# Varying a nanobody against SecA

The target is annotated as the protein export ATPase SecA, and its sequence here may cover only one domain.

Target sequence: MSQSPINIRQATPQDAQAIADFNSLMAMETEGKTLQPDTIFSGVTNMIANPAYGYYLVAEQDGQVVGSLMVTSEWSDWRDGLFWWIQSVYIRKEWRRQGIYRKLYDMVKTLAAENGNICGYRLYVEKDNLKAQQTYQSLGMTETDYFIYEAMTES

Starting nanobody, numbered sequentially along the chain: EVQLVESGGRLVRTGGSLRLSCAASGRTSSIVMMGWFRQAPGKEREVVAAIIIKTGRPWHADFVKGRFTISRDNAKNTVYLQMNSLKPEDTAVYYCAAYAYNDELGRYEPYWGQGTQVTVSS

Every structure and every verdict on binding below comes from prediction, not measurement.

## The CDR2 and CDR3 loops

The starting nanobody is the first parent, the design a variant is built on and compared with. Neither its Thr55 in CDR2 nor its Gly106 in CDR3 touches the target steadily. What does Thr55Asn/Gly106Arg do?

Prediction: Computed binding goes up, and this variant becomes the parent. Asn55 forms a hydrogen bond with target Asn46, while Arg106 finds no steady partner. The longer reach of the asparagine amide is a plausible cause, though neither substitution is tested alone.

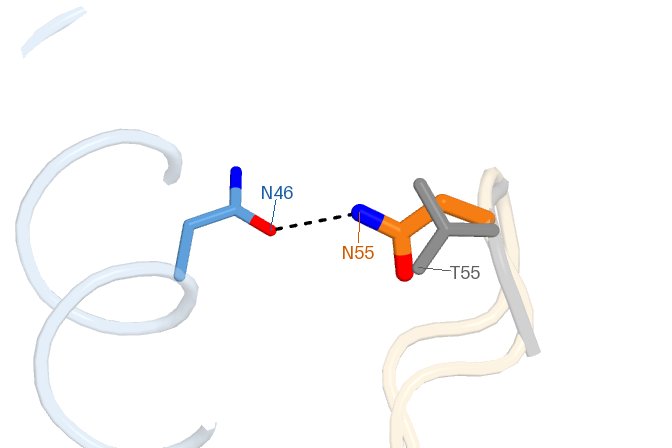
Thr55Asn beside target Asn46, with the old side chain gray, the new one orange and the target's residues blue. Each close-up shows one of several predicted models, with close polar atoms joined by dashes; some don't hold up in repeat predictions, and the text doesn't count them.

Binder Ala50 rests against target Pro13, and binder Arg107 lies on target Gln17 while forming a salt bridge with target Asp21. How does Ala50Trp/Arg107Ser fare?

Prediction: The pair is predicted to be strongly deleterious, and the nanobody can no longer be placed reliably. Tryptophan may crowd a space suited to a methyl group, and serine lacks arginine's reach and charge.

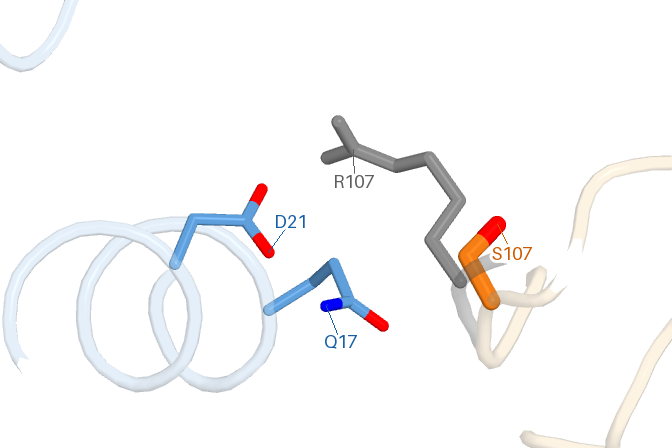
Arg107Ser with target Gln17 and Asp21.

In CDR3, Tyr99 leans on target Phe41. What if Tyr99Leu/Arg107Thr replaces both this ring and the salt-bridging arginine?

Prediction: Computed binding falls sharply. No trustworthy complex emerges, so the cause is uncertain, but leucine may fit the phenyl ring less well, and threonine may be too short to reach target Gln17.

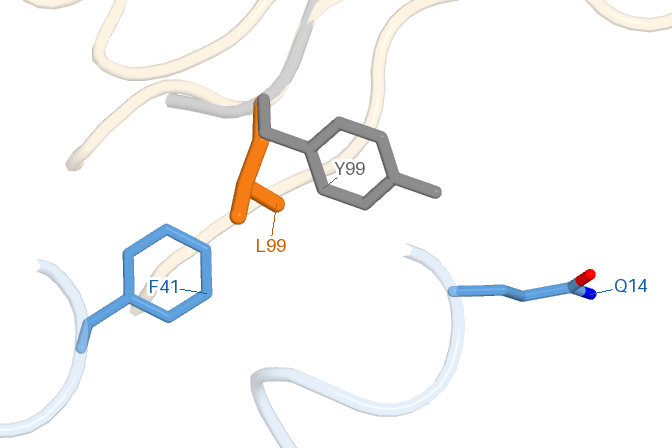
Tyr99Leu, laid onto the parent's pose, with target Gln14 and Phe41.

Binder Arg57 lies against target Ala49 and Asn50. Binder Tyr108 contacts target Asp38 and Phe41, and its backbone hydrogen-bonds to target Gln17. What follows from Arg57Lys/Tyr108Val?

Prediction: The change is predicted to be neutral, so the parent stays. Both new residues keep the old contacts, and Lys57 adds a hydrogen bond to target Asn50. Binder Val32, Met33 and Val47 also gain contacts with target Ser42, Phe41 and Gln14, respectively. A backbone bond needs no particular side chain, and valine apparently supplies enough nonpolar surface.

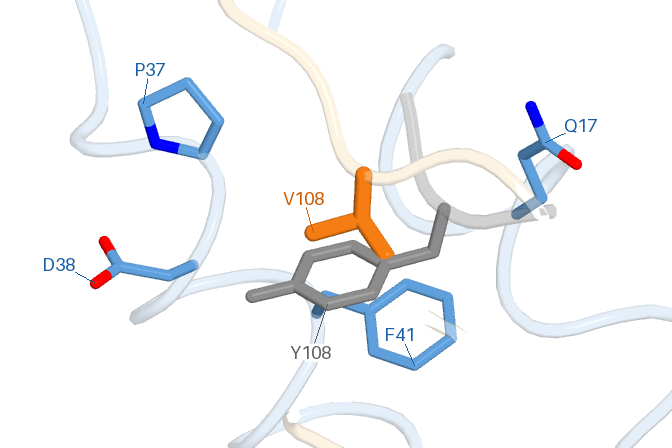
Tyr108Val with target Gln17, Pro37, Asp38 and Phe41.

Arg57Asn/Leu105Thr shortens the side chain beside target Ala49 and Asn50 and replaces a CDR3 leucine that has no stable contact. Does computed binding move?

Prediction: It holds about level, and the parent is kept. Asn57 only grazes those two target residues, and Thr105 has no steady partner either, suggesting that the arginine's packing contributes little.

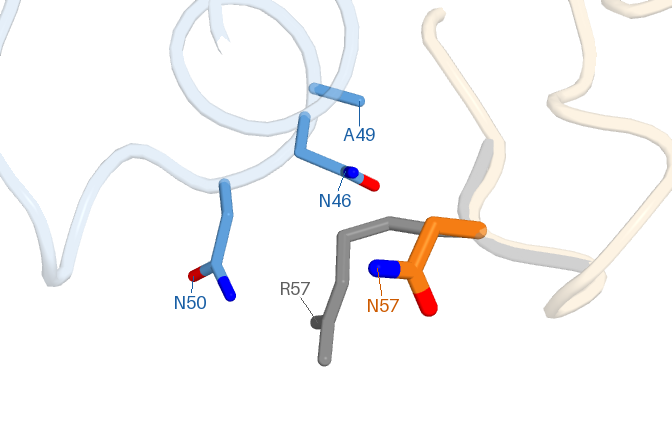
Arg57Asn with target Asn46, Ala49 and Asn50.

What about Arg57Gln/Arg107Tyr, which exchanges one arginine at target Ala49 and Asn50 and another at target Gln17 and Asp21?

Prediction: This variant is predicted to be harmful. Gln57 keeps the packing and hydrogen-bonds to target Asn50 and the backbone of target Ala49. Tyr107 still meets target Gln17 but makes no salt bridge. A rigid, neutral ring may suit this polar patch less well than a flexible, positive side chain, outweighing the added bonds.

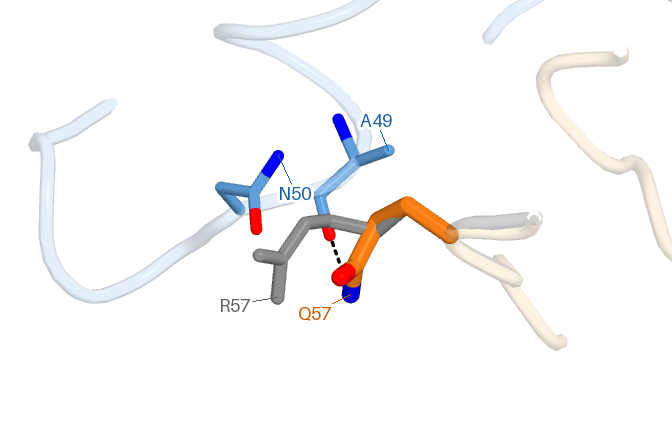
Arg57Gln with target Ala49 and Asn50.

Binder Tyr101 sits against target Pro37. How does Arg57Asn/Tyr101Phe do, removing its hydroxyl along with the arginine at target Ala49 and Asn50?

Prediction: It is predicted to be harmless, but does not displace the parent. Phe101 stays on target Pro37, Asn57 makes only glancing contact, and binder Ile52 picks up target Ala49. The hydroxyl seems dispensable, as expected if the ring does the packing against proline.

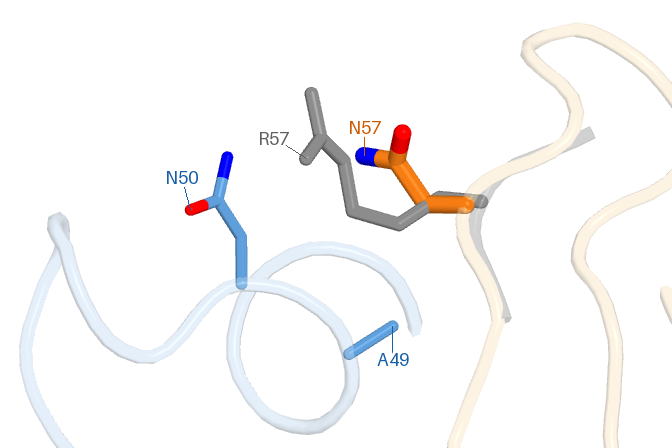
Arg57Asn with target Ala49 and Asn50.

## Around target Pro13, Phe41 and Asn46

Binder Trp59 spans target Thr12, Pro13, Ile48 and Ala49, near where binder Arg57 meets target Ala49 and Asn50. What is the effect of Arg57Gln/Trp59Met?

Prediction: Computed binding drops steeply, leaving no dependable model of the complex. A thin, flexible methionine probably cannot cover the surface that a broad indole does, although the glutamine's share is not separated out.

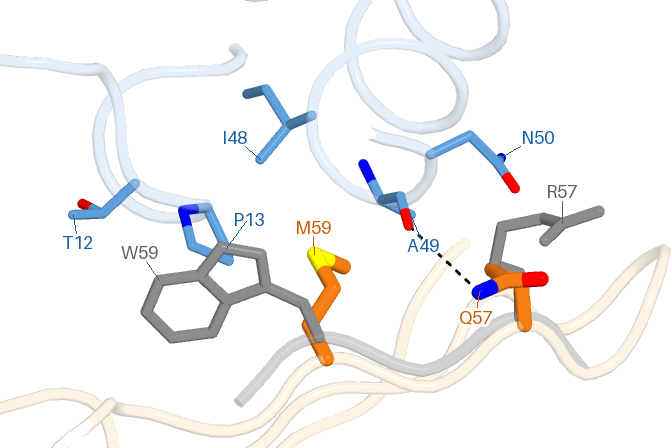
Arg57Gln/Trp59Met with target Thr12, Pro13, Ile48, Ala49 and Asn50.

In the parent, Ile52 touches target Thr45 and Asn46, and binder Asn55 hydrogen-bonds to the latter. What does Ile52Val/Asn55Asp bring?

Prediction: It is predicted to be very harmful, and the binding geometry becomes uncertain. Valine removes a carbon from the packing, while aspartate adds a negative charge and cannot donate a hydrogen bond as the amide can. Two modest changes at the same target residue may compound each other.

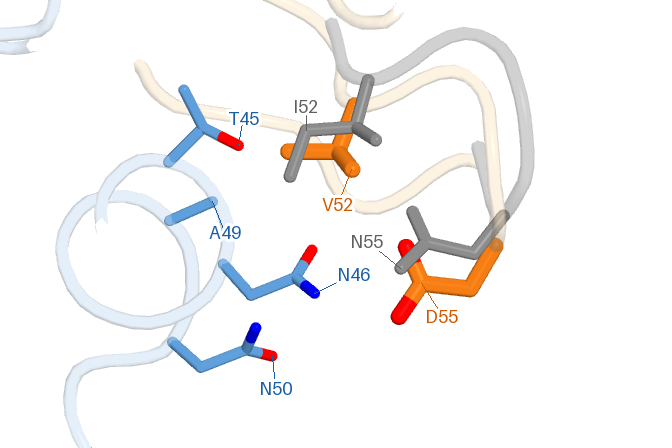
Ile52Val/Asn55Asp with target Thr45, Asn46, Ala49 and Asn50.

Suppose the partners of target Asn46 and Phe41 both become purely nonpolar. How does Asn55Phe/Tyr99Ile compare with the parent?

Prediction: Computed binding is far lower, with no convincing placement of the nanobody. Phenylalanine cannot reproduce the amide's hydrogen bond, and branched isoleucine may be a poor stand-in for a flat ring. Either could be responsible.

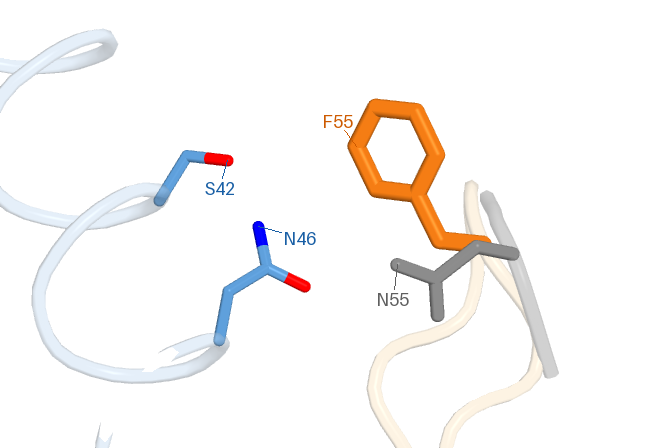
Asn55Phe, laid onto the parent's pose, with target Ser42 and Asn46.

Tyr99Pro/Tyr101Arg replaces the CDR3 rings that lie on target Phe41 and Pro37, respectively. Which way does it go?

Prediction: The pair is predicted to be deleterious. Pro99 still touches target Phe41, Arg101 trades target Pro37 for packing and a salt bridge with target Asp38, and binder Ile52 gains target Ala49. These gains apparently fail to repay the loss of two rings, and proline may also strain the loop.

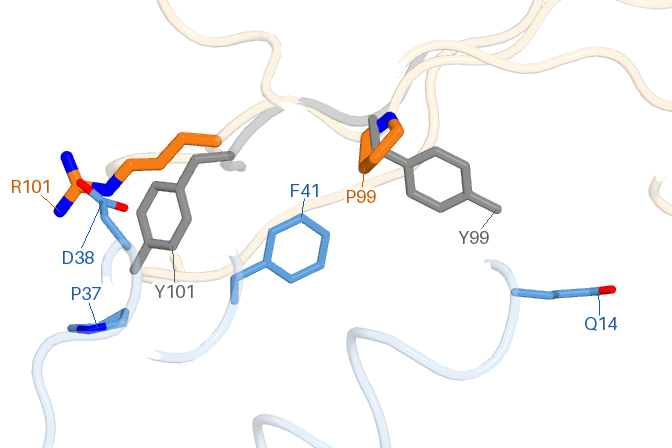
Tyr99Pro/Tyr101Arg with target Gln14, Pro37, Asp38 and Phe41.

What if rings are exchanged for other rings? Trp59Tyr/Tyr99His alters the tryptophan across target Thr12, Pro13, Ile48 and Ala49 and the tyrosine on target Phe41.

Prediction: Computed binding goes down a long way, and the complex cannot be modelled with confidence. Both new side chains are smaller and more polar, so size and shape may matter beyond aromatic character at one or both positions.

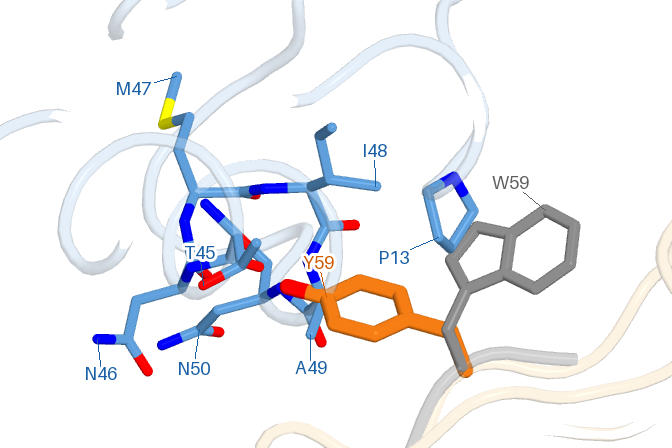
Trp59Tyr, laid onto the parent's pose, with target Pro13 and Thr45 through Asn50.

## CDR1 and the neighboring loops

Binder Ser30 and Arg106 have no steady partners, whereas Arg57 meets target Ala49 and Asn50, and binder Arg107 meets target Gln17 and Asp21. What comes of Ser30Arg/Arg57Lys/Arg106Gly/Arg107Lys?

Prediction: The set is predicted to be harmful. Arg30 forms a salt bridge with target Asp38, which also gains a hydrogen bond from binder Tyr108, and Lys57 keeps its packing. However, Gly106 only brushes target Pro37, and Lys107 scarcely reaches target Gln17 and Asp21. That loosened contact may be the cost, but four simultaneous substitutions leave the matter open.

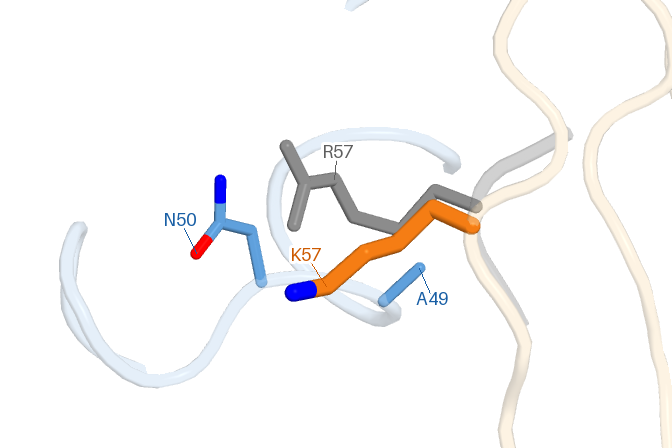
Arg57Lys with target Ala49 and Asn50.

Val32 in CDR1 presses on target Phe41, and Pro58 in CDR2 just skims target Ala49. How does Val32Ala/Pro58Leu fare?

Prediction: It is predicted to be strongly beneficial and becomes the parent. Ala32 still contacts target Phe41, Leu58 remains marginal, and binder Arg57 loses its contact with target Ala49. These contacts do not explain the gain. Perhaps alanine leaves the target's ring more room, or removing proline lets CDR2 relax.

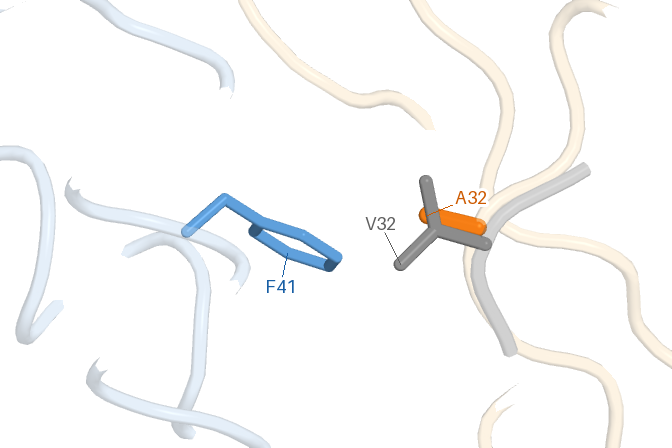
Val32Ala with target Phe41.

In this parent, Arg57 touches target Asn50, while binder Leu58 and Arg106 graze target Ala49 and Pro37, respectively. Binder Arg107 still holds target Gln17 and Asp21. What does Arg57Lys/Leu58Pro/Arg106Lys/Arg107Lys do?

Prediction: Computed binding goes up, and all four substitutions pass into the new parent. Lys57 lies against target Ala49 and Asn50 and hydrogen-bonds to the latter, which may help. Binder Pro58 and Lys106 remain marginal. Lys107 rests on target Gln17 without the salt bridge, so that bridge is not essential here. Because proline returns with no net penalty, Ala32 looks the likelier source of the preceding gain.

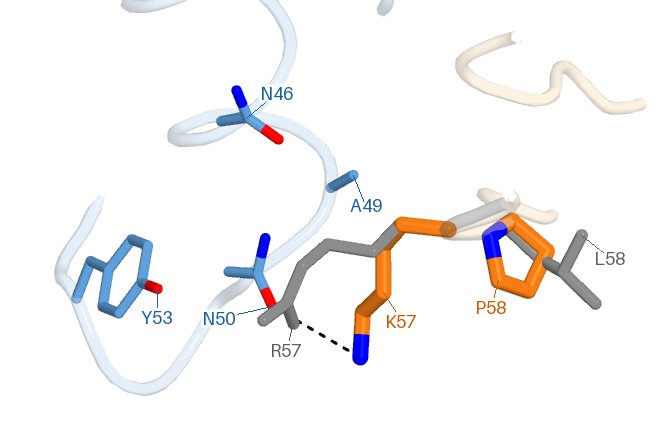
Arg57Lys/Leu58Pro with target Asn46, Ala49, Asn50 and Tyr53.

Binder Pro58 hardly reaches target Ala49, while binder Tyr108 covers target Asp38 and Phe41 and bonds through its backbone to target Gln17. What happens with Pro58Arg/Tyr108Asn?

Prediction: The variant is predicted to be highly deleterious. Asn108 keeps the backbone bond and target Phe41 but loses target Asp38. Binder Arg58 stays peripheral, and Lys57 slips off target Ala49. Since valine is tolerated at position 108, asparagine may offer too little nonpolar surface, though Arg58 could also disturb CDR2.

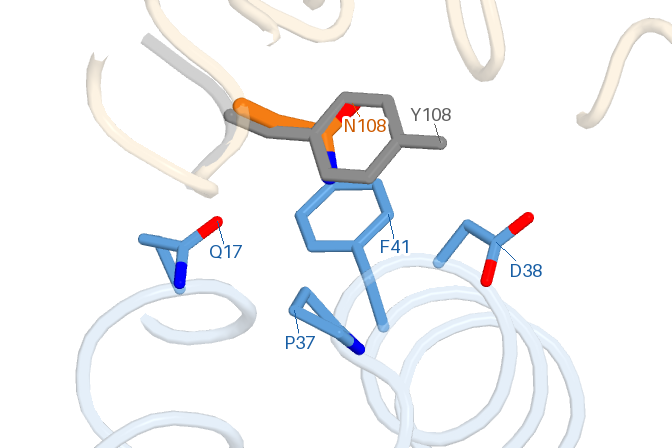
Tyr108Asn with target Gln17, Pro37, Asp38 and Phe41.

Binder Asn55 bonds to target Asn46, and binder Trp59 now lies across target Thr12, Pro13 and Ile48. Where does Asn55Ser/Trp59Phe land?

Prediction: Computed binding falls far below the parent's. Ser55 makes only faint contact with target Asn46, while Phe59 keeps the tryptophan's partners. Serine is probably too short for the hydrogen bond, and the smaller ring may cover the same residues less fully.

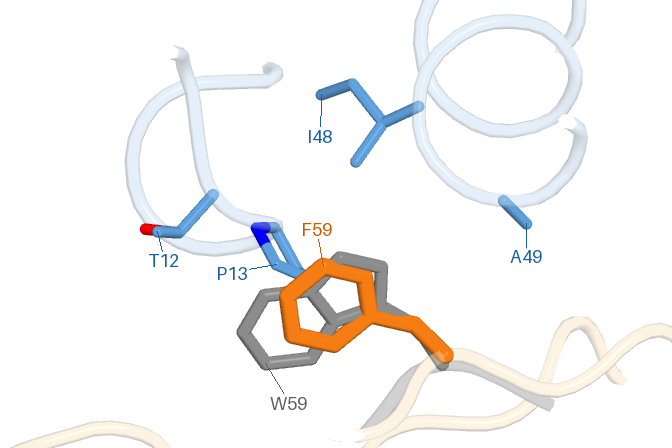
Trp59Phe with target Thr12, Pro13, Ile48 and Ala49.

## The whole interface

The best design overall is the parent produced by Arg57Lys/Leu58Pro/Arg106Lys/Arg107Lys. It differs from the start by Val32Ala/Thr55Asn/Arg57Lys/Gly106Lys/Arg107Lys, its interface is modelled confidently, and its predicted binding is far better.

Final sequence: EVQLVESGGRLVRTGGSLRLSCAASGRTSSIAMMGWFRQAPGKEREVVAAIIIKNGKPWHADFVKGRFTISRDNAKNTVYLQMNSLKPEDTAVYYCAAYAYNDELKKYEPYWGQGTQVTVSS

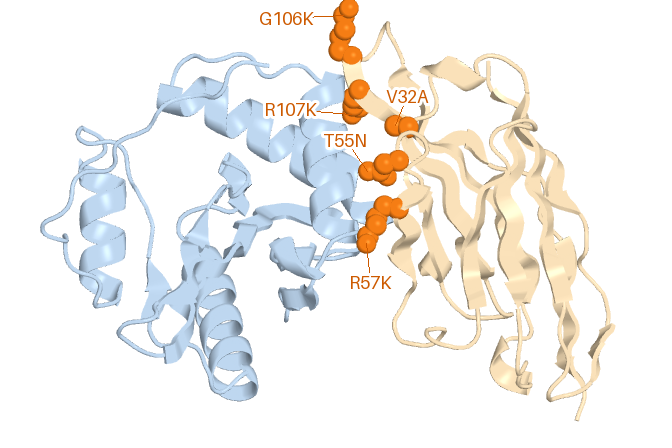
The final complex, with the target pale blue, the binder pale orange and side chains that differ from the start as orange spheres.

With the caution that every substitution comes in company, the predictions favor a binder with Trp59 across target Thr12, Pro13 and Ile48, and with Ile52 and the neutral amide of Asn55 meeting target Asn46. Around target Phe41, they favor a small Ala32, a full tyrosine at 99 and nonpolar surface at 108, whose backbone bonds to target Gln17. Binder Met33, Phe37, Val47 and Ala50 complete the packing on target Thr12 through Gln14.

The predictions also favor a long, positive side chain at binder position 107 that reaches target Gln17, and they accept tyrosine or phenylalanine at 101 against target Pro37. Binder position 57 is more permissive, with lysine in the best design. They argue against bulk at binder position 50, smaller side chains at 52, 59 or 99, replacing the amide at 55, and short polar residues at 107 or 108.